Engineer: A tryptophan sits in a loop of our target, the nucleoside 2-deoxyribosyltransferase of Coccomyxa viridis, and a helical minibinder is modelled against it.

Target: MQPHIYLAGPTCFLGNARELYDDLKARCLTLGMVALSPCDSCVTDDGSAADAQSIRSRNLDMIKQCDAVLADLRPFRGPSADCGTVYECGYASALNKPVIAYYVWQDITYRDKVLAGISQDGAAIENFGLFDNVMLAAGLDSTHETPEDAVQALATRFNTISVPQHE

Starting binder: MSEELKRLKELGKRSFKIVTEQYVEPGSYSEEMAQFGINLVFIRVLKNVKSKKIRKELEKFLKEGAKEVMKKYREVQAKAAQ

A model of the two together, with the target as the first chain:
């Protein structure tokens, strides 16, 4: 059975969400993996949008069913990644599932991003040399600058790019 | 052109392409977020540059790249408003 990959990120909030999901799903499929997005399970019996609890439960259940998480960790509404995405990364890590990230520049620290922003709150800024908060950045299996490289890393991890079909 | 300058110009080009993908192409971000992304490219390219001559040349190059990102931003915003 092909590995199932949960697509985490602020993607659903973006103006080009459909294009991004379609591209990621196609890239994964080309490399022998099945990508799942949060939108894949948004239909209810009454045809209405699910409430927040239902959305959360379905997304967490999708992560349980997946073999790995591919996470968009771009700065989103601030210097850090989207908080919902970070939560999903932590959930996957607790389940011992790989979390592979993209839109990460390891050479740009969290401190760099805070100081590049326009808001200063006077609080101390963590300075571990990591690209984001320690709870997120220190727990990832790998980080990549582009989604293309991250998808390739997943394919390598699952040995889906080998020919012929083995075992 | 020195090998350092050449490599850092390429880094800048690659980084501006990523910023365009992240903050311009969605069409939903503010100008401030596009500028935040541009600022990160400047930081990335310049943070370890010690030569004043190389730094000055990189700043000129990066300013031109930033103009191109903002030109694309305005084009995407104009199209999204239609």
């Amino acid at each position: 059975m092909q590995p199932h990959i949960y697509l985490a990120g602020p993607t659903c909030f973006l103006g080009n969400a459909r294009e991004l999901y379609d591209d990621l799903k196609a890239r994964c499929l080309t490399l022998g993996m099945v990508a799942l997005s949060p939108c894949d399970s948004c239909v209810t019996d009454d045809g209405s949008a699910a409430d927040a609890q239902s959305i959360r439960s379905r997304n967490l259940d999708m992560i349980k069913q997946c073999d790995a998480v591919l996470a968009d960790l771009r700065p989103f509404r601030g210097p850090s990644a989207d908080c919902g995405t970070v939560y999903e990364c932590g959930y996957a890590s607790a389940l011992n599932k790989p979390v592979i990230a993209y839109y990460v520049w390891q050479d740009i620290t969290y401190r760099d991003k805070v100081l590049a922003g326009i808001s200063q709150d006077g609080a101390a800024i963590e300075n571990f040399g990591l690209f984001d908060n320690v709870m997120l950045a220190a727990g990832l299996d790998s980080t990549h600058e582009t989604p293309e490289d991250a998808v390739q890393a997943l394919a390598t991890r699952f040995n889906t790019i080998s020919v012929p079909q083995h075992e | 052109m020195s090998e350092e300058l050449k490599r850092l110009k390429e880094l800048g080009k690659r980084s501006f392409k990523i910023v365009t993908e992240q903050y311009v192409e969605p069409g939903s971000y503010s100008e401030e977020m596009a500028q935040f992304g541009i600022n990160l490219v400047f930081i990335r390219v310049l943070k370890n540059v010690k030569s004043k001559k190389i730094r000055k040349e990189l700043e000129k190059f990066l300013k031109e790249g930033a103009k191109e990102v903002m030109k694309k931003y305005r084009e995407v915003q104009a199209k999204a408003a239609q």

Analyst: That is the target's W105, which lies against the binder's first two helices. The structures and the changes in binding all come from computation, not measurement. Each trial is compared with the reference, the best design so far.

Engineer: What does A34->L do, in the binder's second helix?

Analyst: Predicted binding is improved, and it becomes the reference. Neither side chain keeps contact with the target, but the neighbouring binder residue M33 now rests on target P75, so the benefit may be indirect.

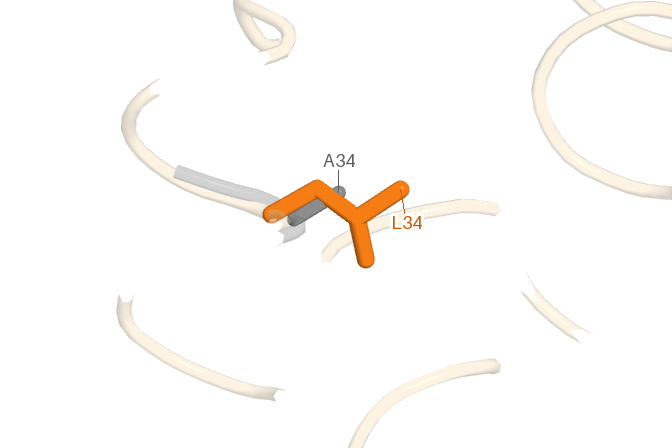
A34->L has no target residue near enough to draw; close-ups show old side chains in gray, new ones in orange and target residues in blue. Here and below, any dashes link polar atoms that lie close in one sampled model; some don't hold up in repeat predictions, and the text doesn't count them.

Engineer: And E21->R, in the first helix?

Analyst: This is predicted to be helpful and is carried forward. Glutamate hydrogen-bonded to target Y103, whereas arginine lies against target P147 and forms a salt bridge with E148. A positive charge probably suits that acidic neighbour better.

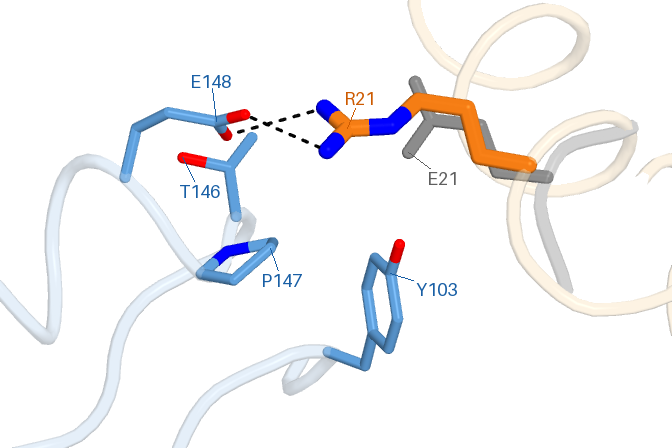
E21->R with target Y103, P147 and E148.

Engineer: What about R14->Q, L40->I and R44->W together?

Analyst: Predicted binding is greatly reduced, and no reliable complex emerges. In the reference, binder R44 lies along target W105 and I108 and pairs with D107 and E145. Tryptophan cannot make those salt bridges, though any of the three replacements could contribute.

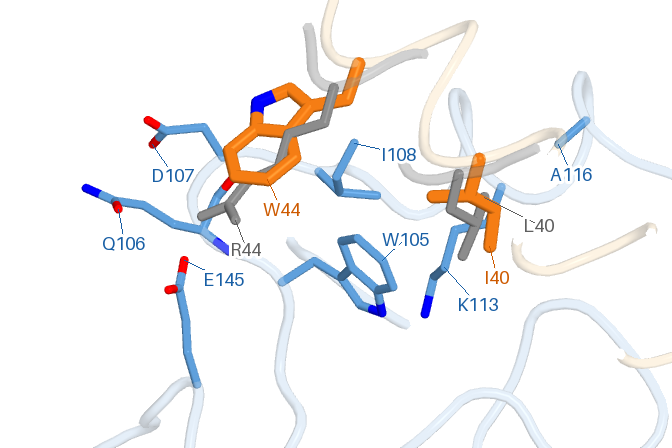
R44->W and L40->I with target W105, D107, I108, K113 and E145.

Engineer: How does K47->I fare, in the second helix?

Analyst: It is predicted to be harmful. Lysine donates a hydrogen bond to the backbone of target D107 and forms a salt bridge with D112. Isoleucine can do neither and only grazes D112, which likely explains the loss.

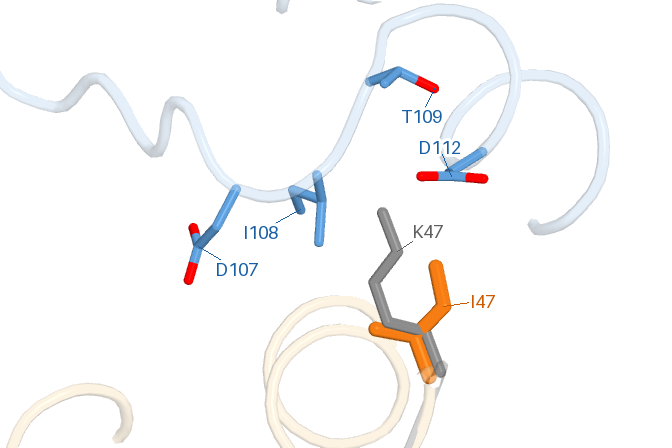
K47->I with target D107 and D112.

Engineer: What of Y29->H, in the loop between those helices?

Analyst: Predicted binding is essentially unchanged, so the reference stays. Histidine keeps tyrosine's contacts with target L14 and F76 but loses those with R74, including a hydrogen bond. That bond may be dispensable, or small gains elsewhere may offset it.

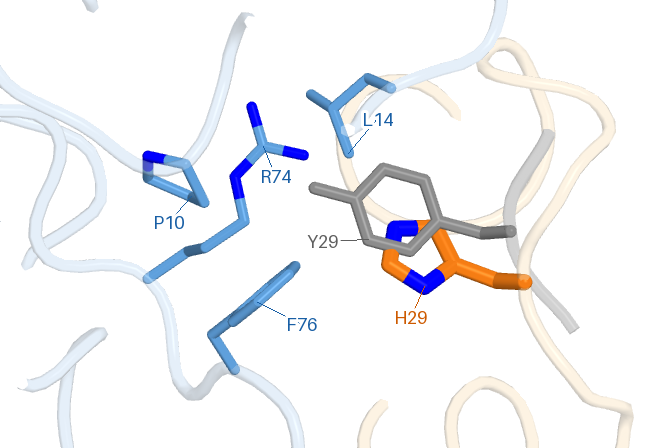
Y29->H with target L14, R74 and F76.

Engineer: Suppose we take R21->L.

Analyst: Predicted binding is reduced. Leucine merely brushes target Y103, giving up P147 and the salt bridge to E148. Since arginine outdoes both glutamate and leucine, its reach and positive charge seem to be what count.

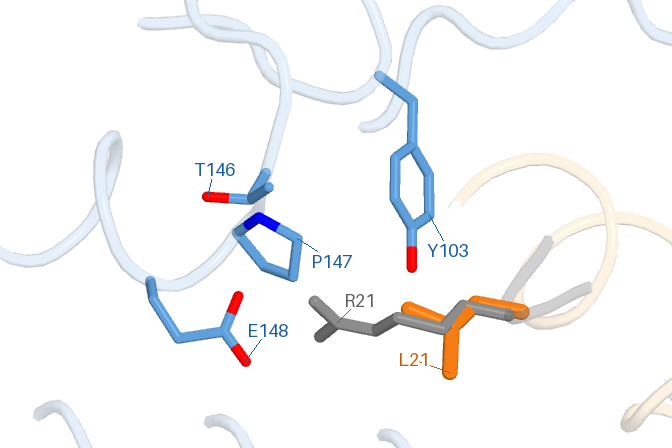
R21->L with target Y103, P147 and E148.

Engineer: And R21->T with Y23->E and L40->K?

Analyst: The set is predicted to be very harmful, leaving no trustworthy pose. It removes the arginine that pairs with target E148, the tyrosine that bonds to the P75 backbone, and the leucine against K113. Lysine might repel K113, but the effects cannot be separated.

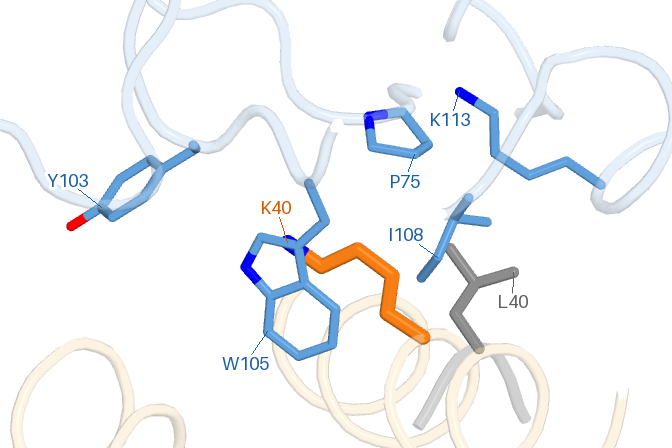
L40->K with target P75, W105 and K113.

Engineer: What happens with K47->H?

Analyst: Predicted binding is reduced. Histidine hardly reaches target D107, and both of lysine's polar links disappear. Shorter and mostly neutral, it suggests that polarity alone is not enough here.

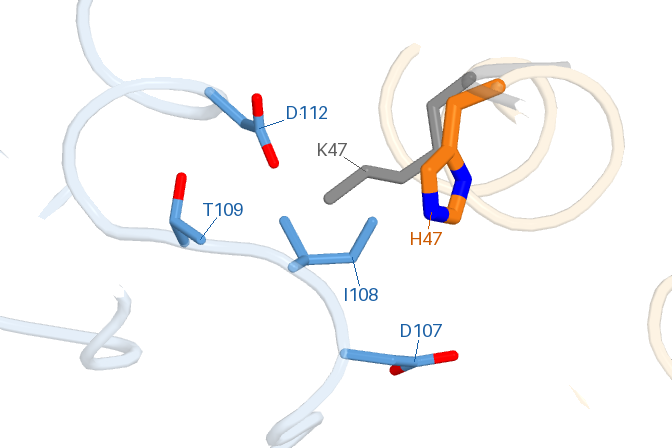
K47->H with target D107 and D112.

Engineer: How about S28->G, G37->A and V76->K, in the loop, second helix and third helix?

Analyst: Predicted binding is improved, making this the reference. Position 28 only skims the target before and after, and the other two stay clear of it. Binder F36 and I43 gain contacts with target A116 and D112, respectively. Alanine may steady the helix, but no single replacement can be credited.

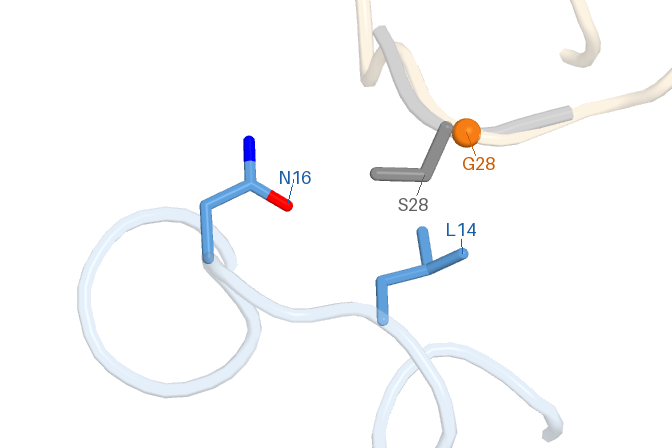
S28->G with target L14 and N16.

Engineer: What do F16->M, P26->D and G28->D do?

Analyst: They are predicted to be harmless but no real gain, and are not kept. Binder D26 retains proline's backbone hydrogen bond to target N16, and adds contact with L20 and a salt bridge to R74. Binder D28 bonds to the backbone of target G15, while position 16 stays off the interface. The contacts don't explain why these additions bring no benefit.

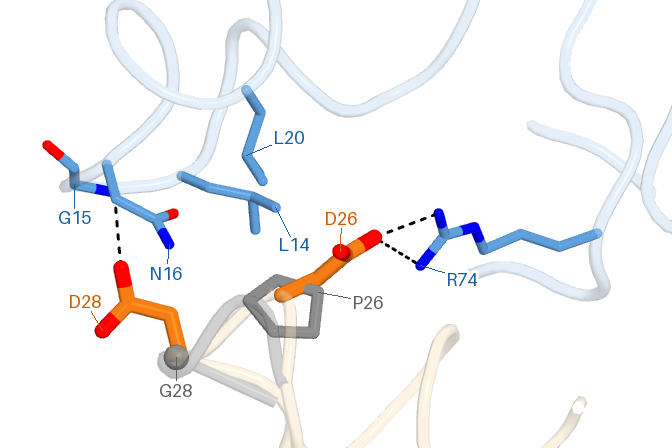
P26->D and G28->D with target G15, N16, L20 and R74.

Engineer: And R44->Y, in the second helix?

Analyst: Predicted binding is sharply reduced. Tyrosine still touches target I108 and hydrogen-bonds to E145, but both salt bridges go. Target W105 also loses contact with this position and with binder S15 and I18. Arginine appears to do two jobs, covering the ring while its charged tip pairs with the acids.

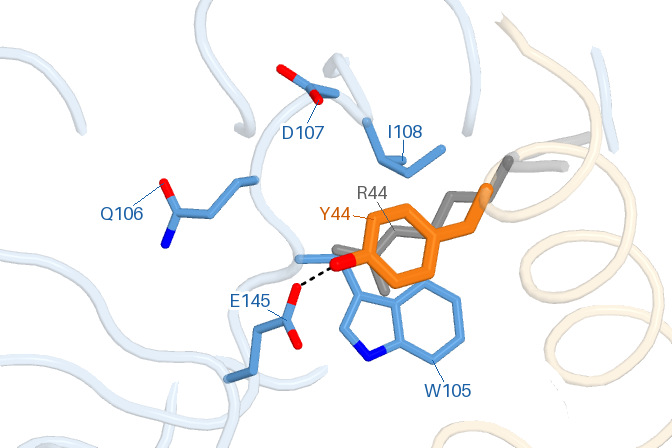
R44->Y with target W105, D107, I108 and E145.

Engineer: What about R14->K, L40->R and K47->A?

Analyst: Together they are predicted to be very harmful, and the binder sits differently. Position 14 trades its salt bridge with target E145 for one with D112, position 40 moves from target K113 to I118, and position 47 loses touch. The new salt bridge thus comes with a displaced interface.

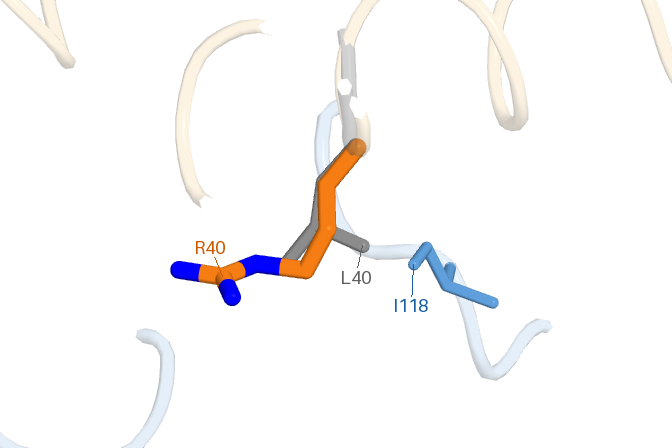
L40->R with target I118, the old binder laid onto the new pose.

Engineer: Take P26->W, V41->L and R44->I.

Analyst: Predicted binding is much reduced, with no dependable placement of the binder. In the reference, P26 bonds to target N16 through its backbone, and V41 and R44 touch target W105. Losing R44 is a plausible cause, given the tyrosine result, but this trial doesn't isolate it.

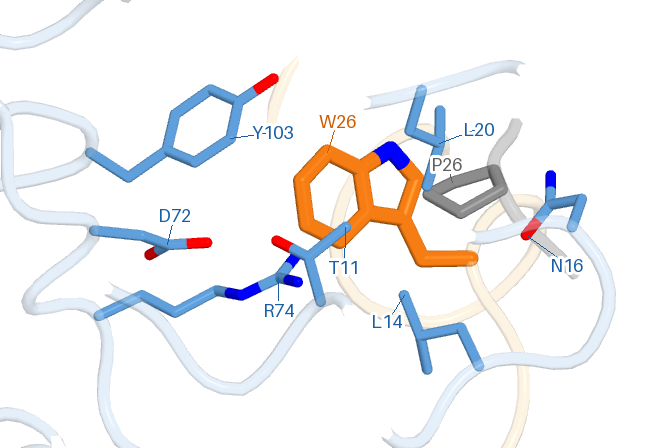
P26->W with target L14, N16, L20 and R74.

Engineer: How does Q22->H do, in the first helix?

Analyst: It is predicted to be very harmful. Histidine stays against target Y103 and adds a hydrogen bond to it, but glutamine's backbone hydrogen bond with target R74 is lost. So is the bond from binder Y23 to the target's P75 backbone. The rigid ring may unsettle this stretch.

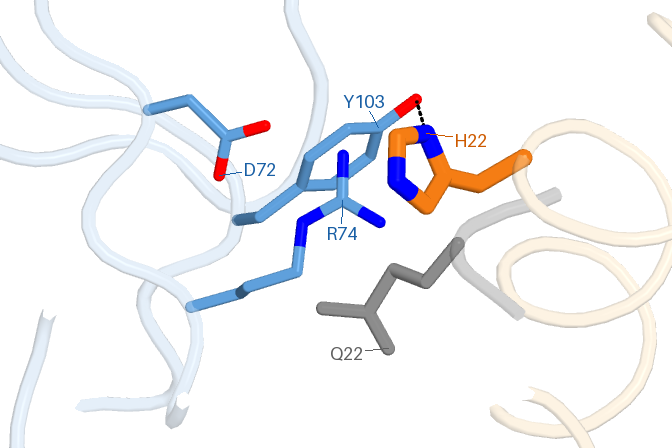
Q22->H with target R74 and Y103.

Engineer: And V19->L, G28->F and L40->E?

Analyst: Predicted binding is strongly reduced. Position 19 leaves target W105, and binder F36 leaves target K113 and A116. The new phenylalanine meets target L14, while the glutamate touches W105 and K113 without forming a salt bridge. Disturbed nonpolar packing may be responsible, though which replacement matters most is unclear.

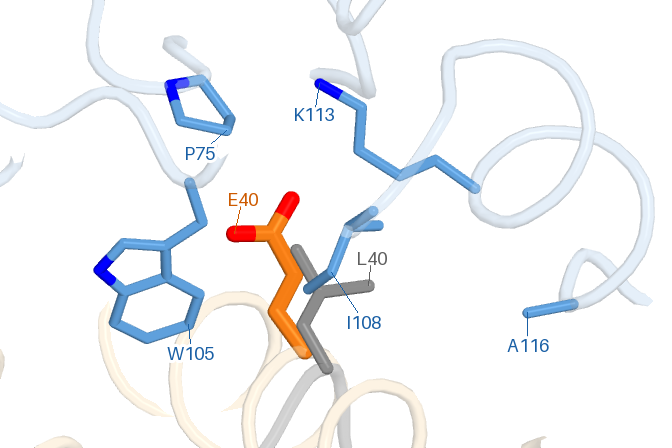
L40->E with target W105, K113 and A116.

Engineer: What of R14->H, S15->I and Q22->E, all in the first helix?

Analyst: A large reduction in binding is predicted. Position 14 loses target E145, position 15 moves from target W105 to A116, and position 22 leaves R74 and Y103 for P75 and a salt bridge with K113. Binder I18 and V19 also come off W105, so the whole helix seems to have shifted.

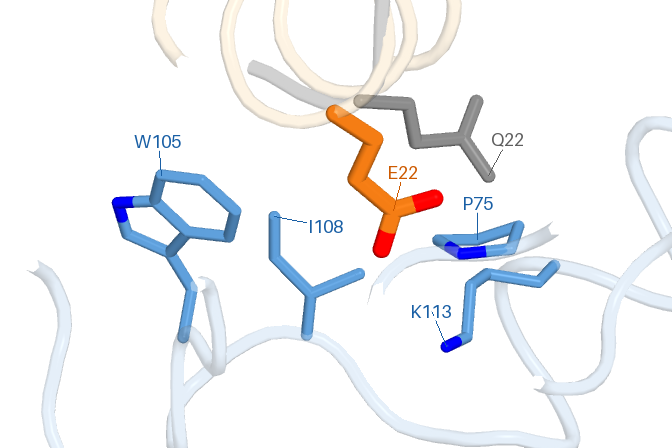
Q22->E with target P75 and K113, the old binder laid onto the new pose.

Engineer: What does V41->F do, in the second helix?

Analyst: It is predicted to be very harmful. Phenylalanine keeps valine's contact with target W105 and also reaches I108, but binder S15 and V19 lose W105. The larger ring probably crowds out its neighbours.

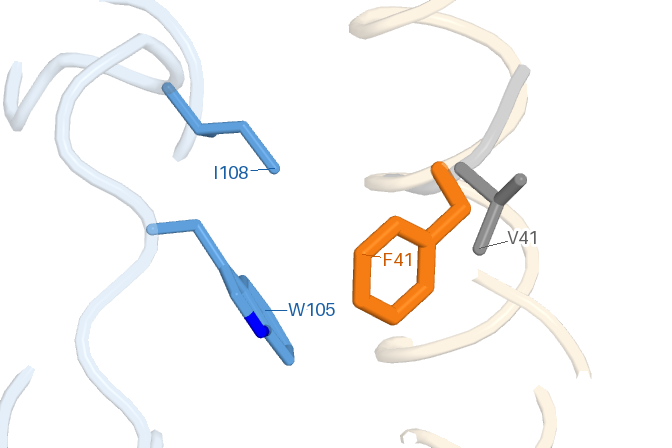
V41->F with target W105 and I108.

Engineer: Which design is best overall?

Analyst: The one carrying A34->L, E21->R, S28->G, G37->A and V76->K. Its predicted binding is greatly improved over the start, and its interface is modelled with confidence.

Final binder: MSEELKRLKELGKRSFKIVTRQYVEPGGYSEEMLQFAINLVFIRVLKNVKSKKIRKELEKFLKEGAKEVMKKYREKQAKAAQ

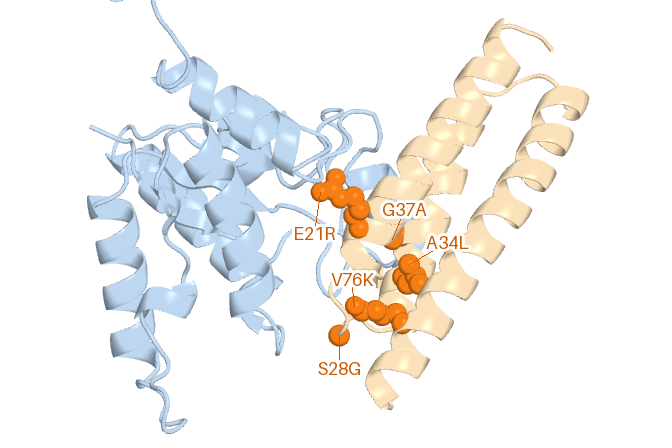
The final complex, with the target pale blue, the binder pale orange and side chains that differ from the start as orange spheres.

Engineer: So what does this target want from a binder?

Analyst: The predictions favor long, positive side chains facing its acids: binder R44 at target D107 and E145, K47 at D112, and R21 at E148, despite target R27 nearby. Binder R14 also pairs with E145, though it is never changed alone.

They favor a snug fit around target W105, made by binder S15, I18, V19 and a compact V41. Binder Q22 and Y23 hold the target's R74 and P75, and nonpolar M33, F36 and L40 cover the surface from P75 to A116, although glutamine at 22 is the only one of these tested alone. The loop looks more tolerant, accepting histidine at 29 or aspartates at 26 and 28.

They disfavor uncharged replacements at 21, 44 and 47, a bulky ring at 41, and histidine at 22, even when these offer a new contact.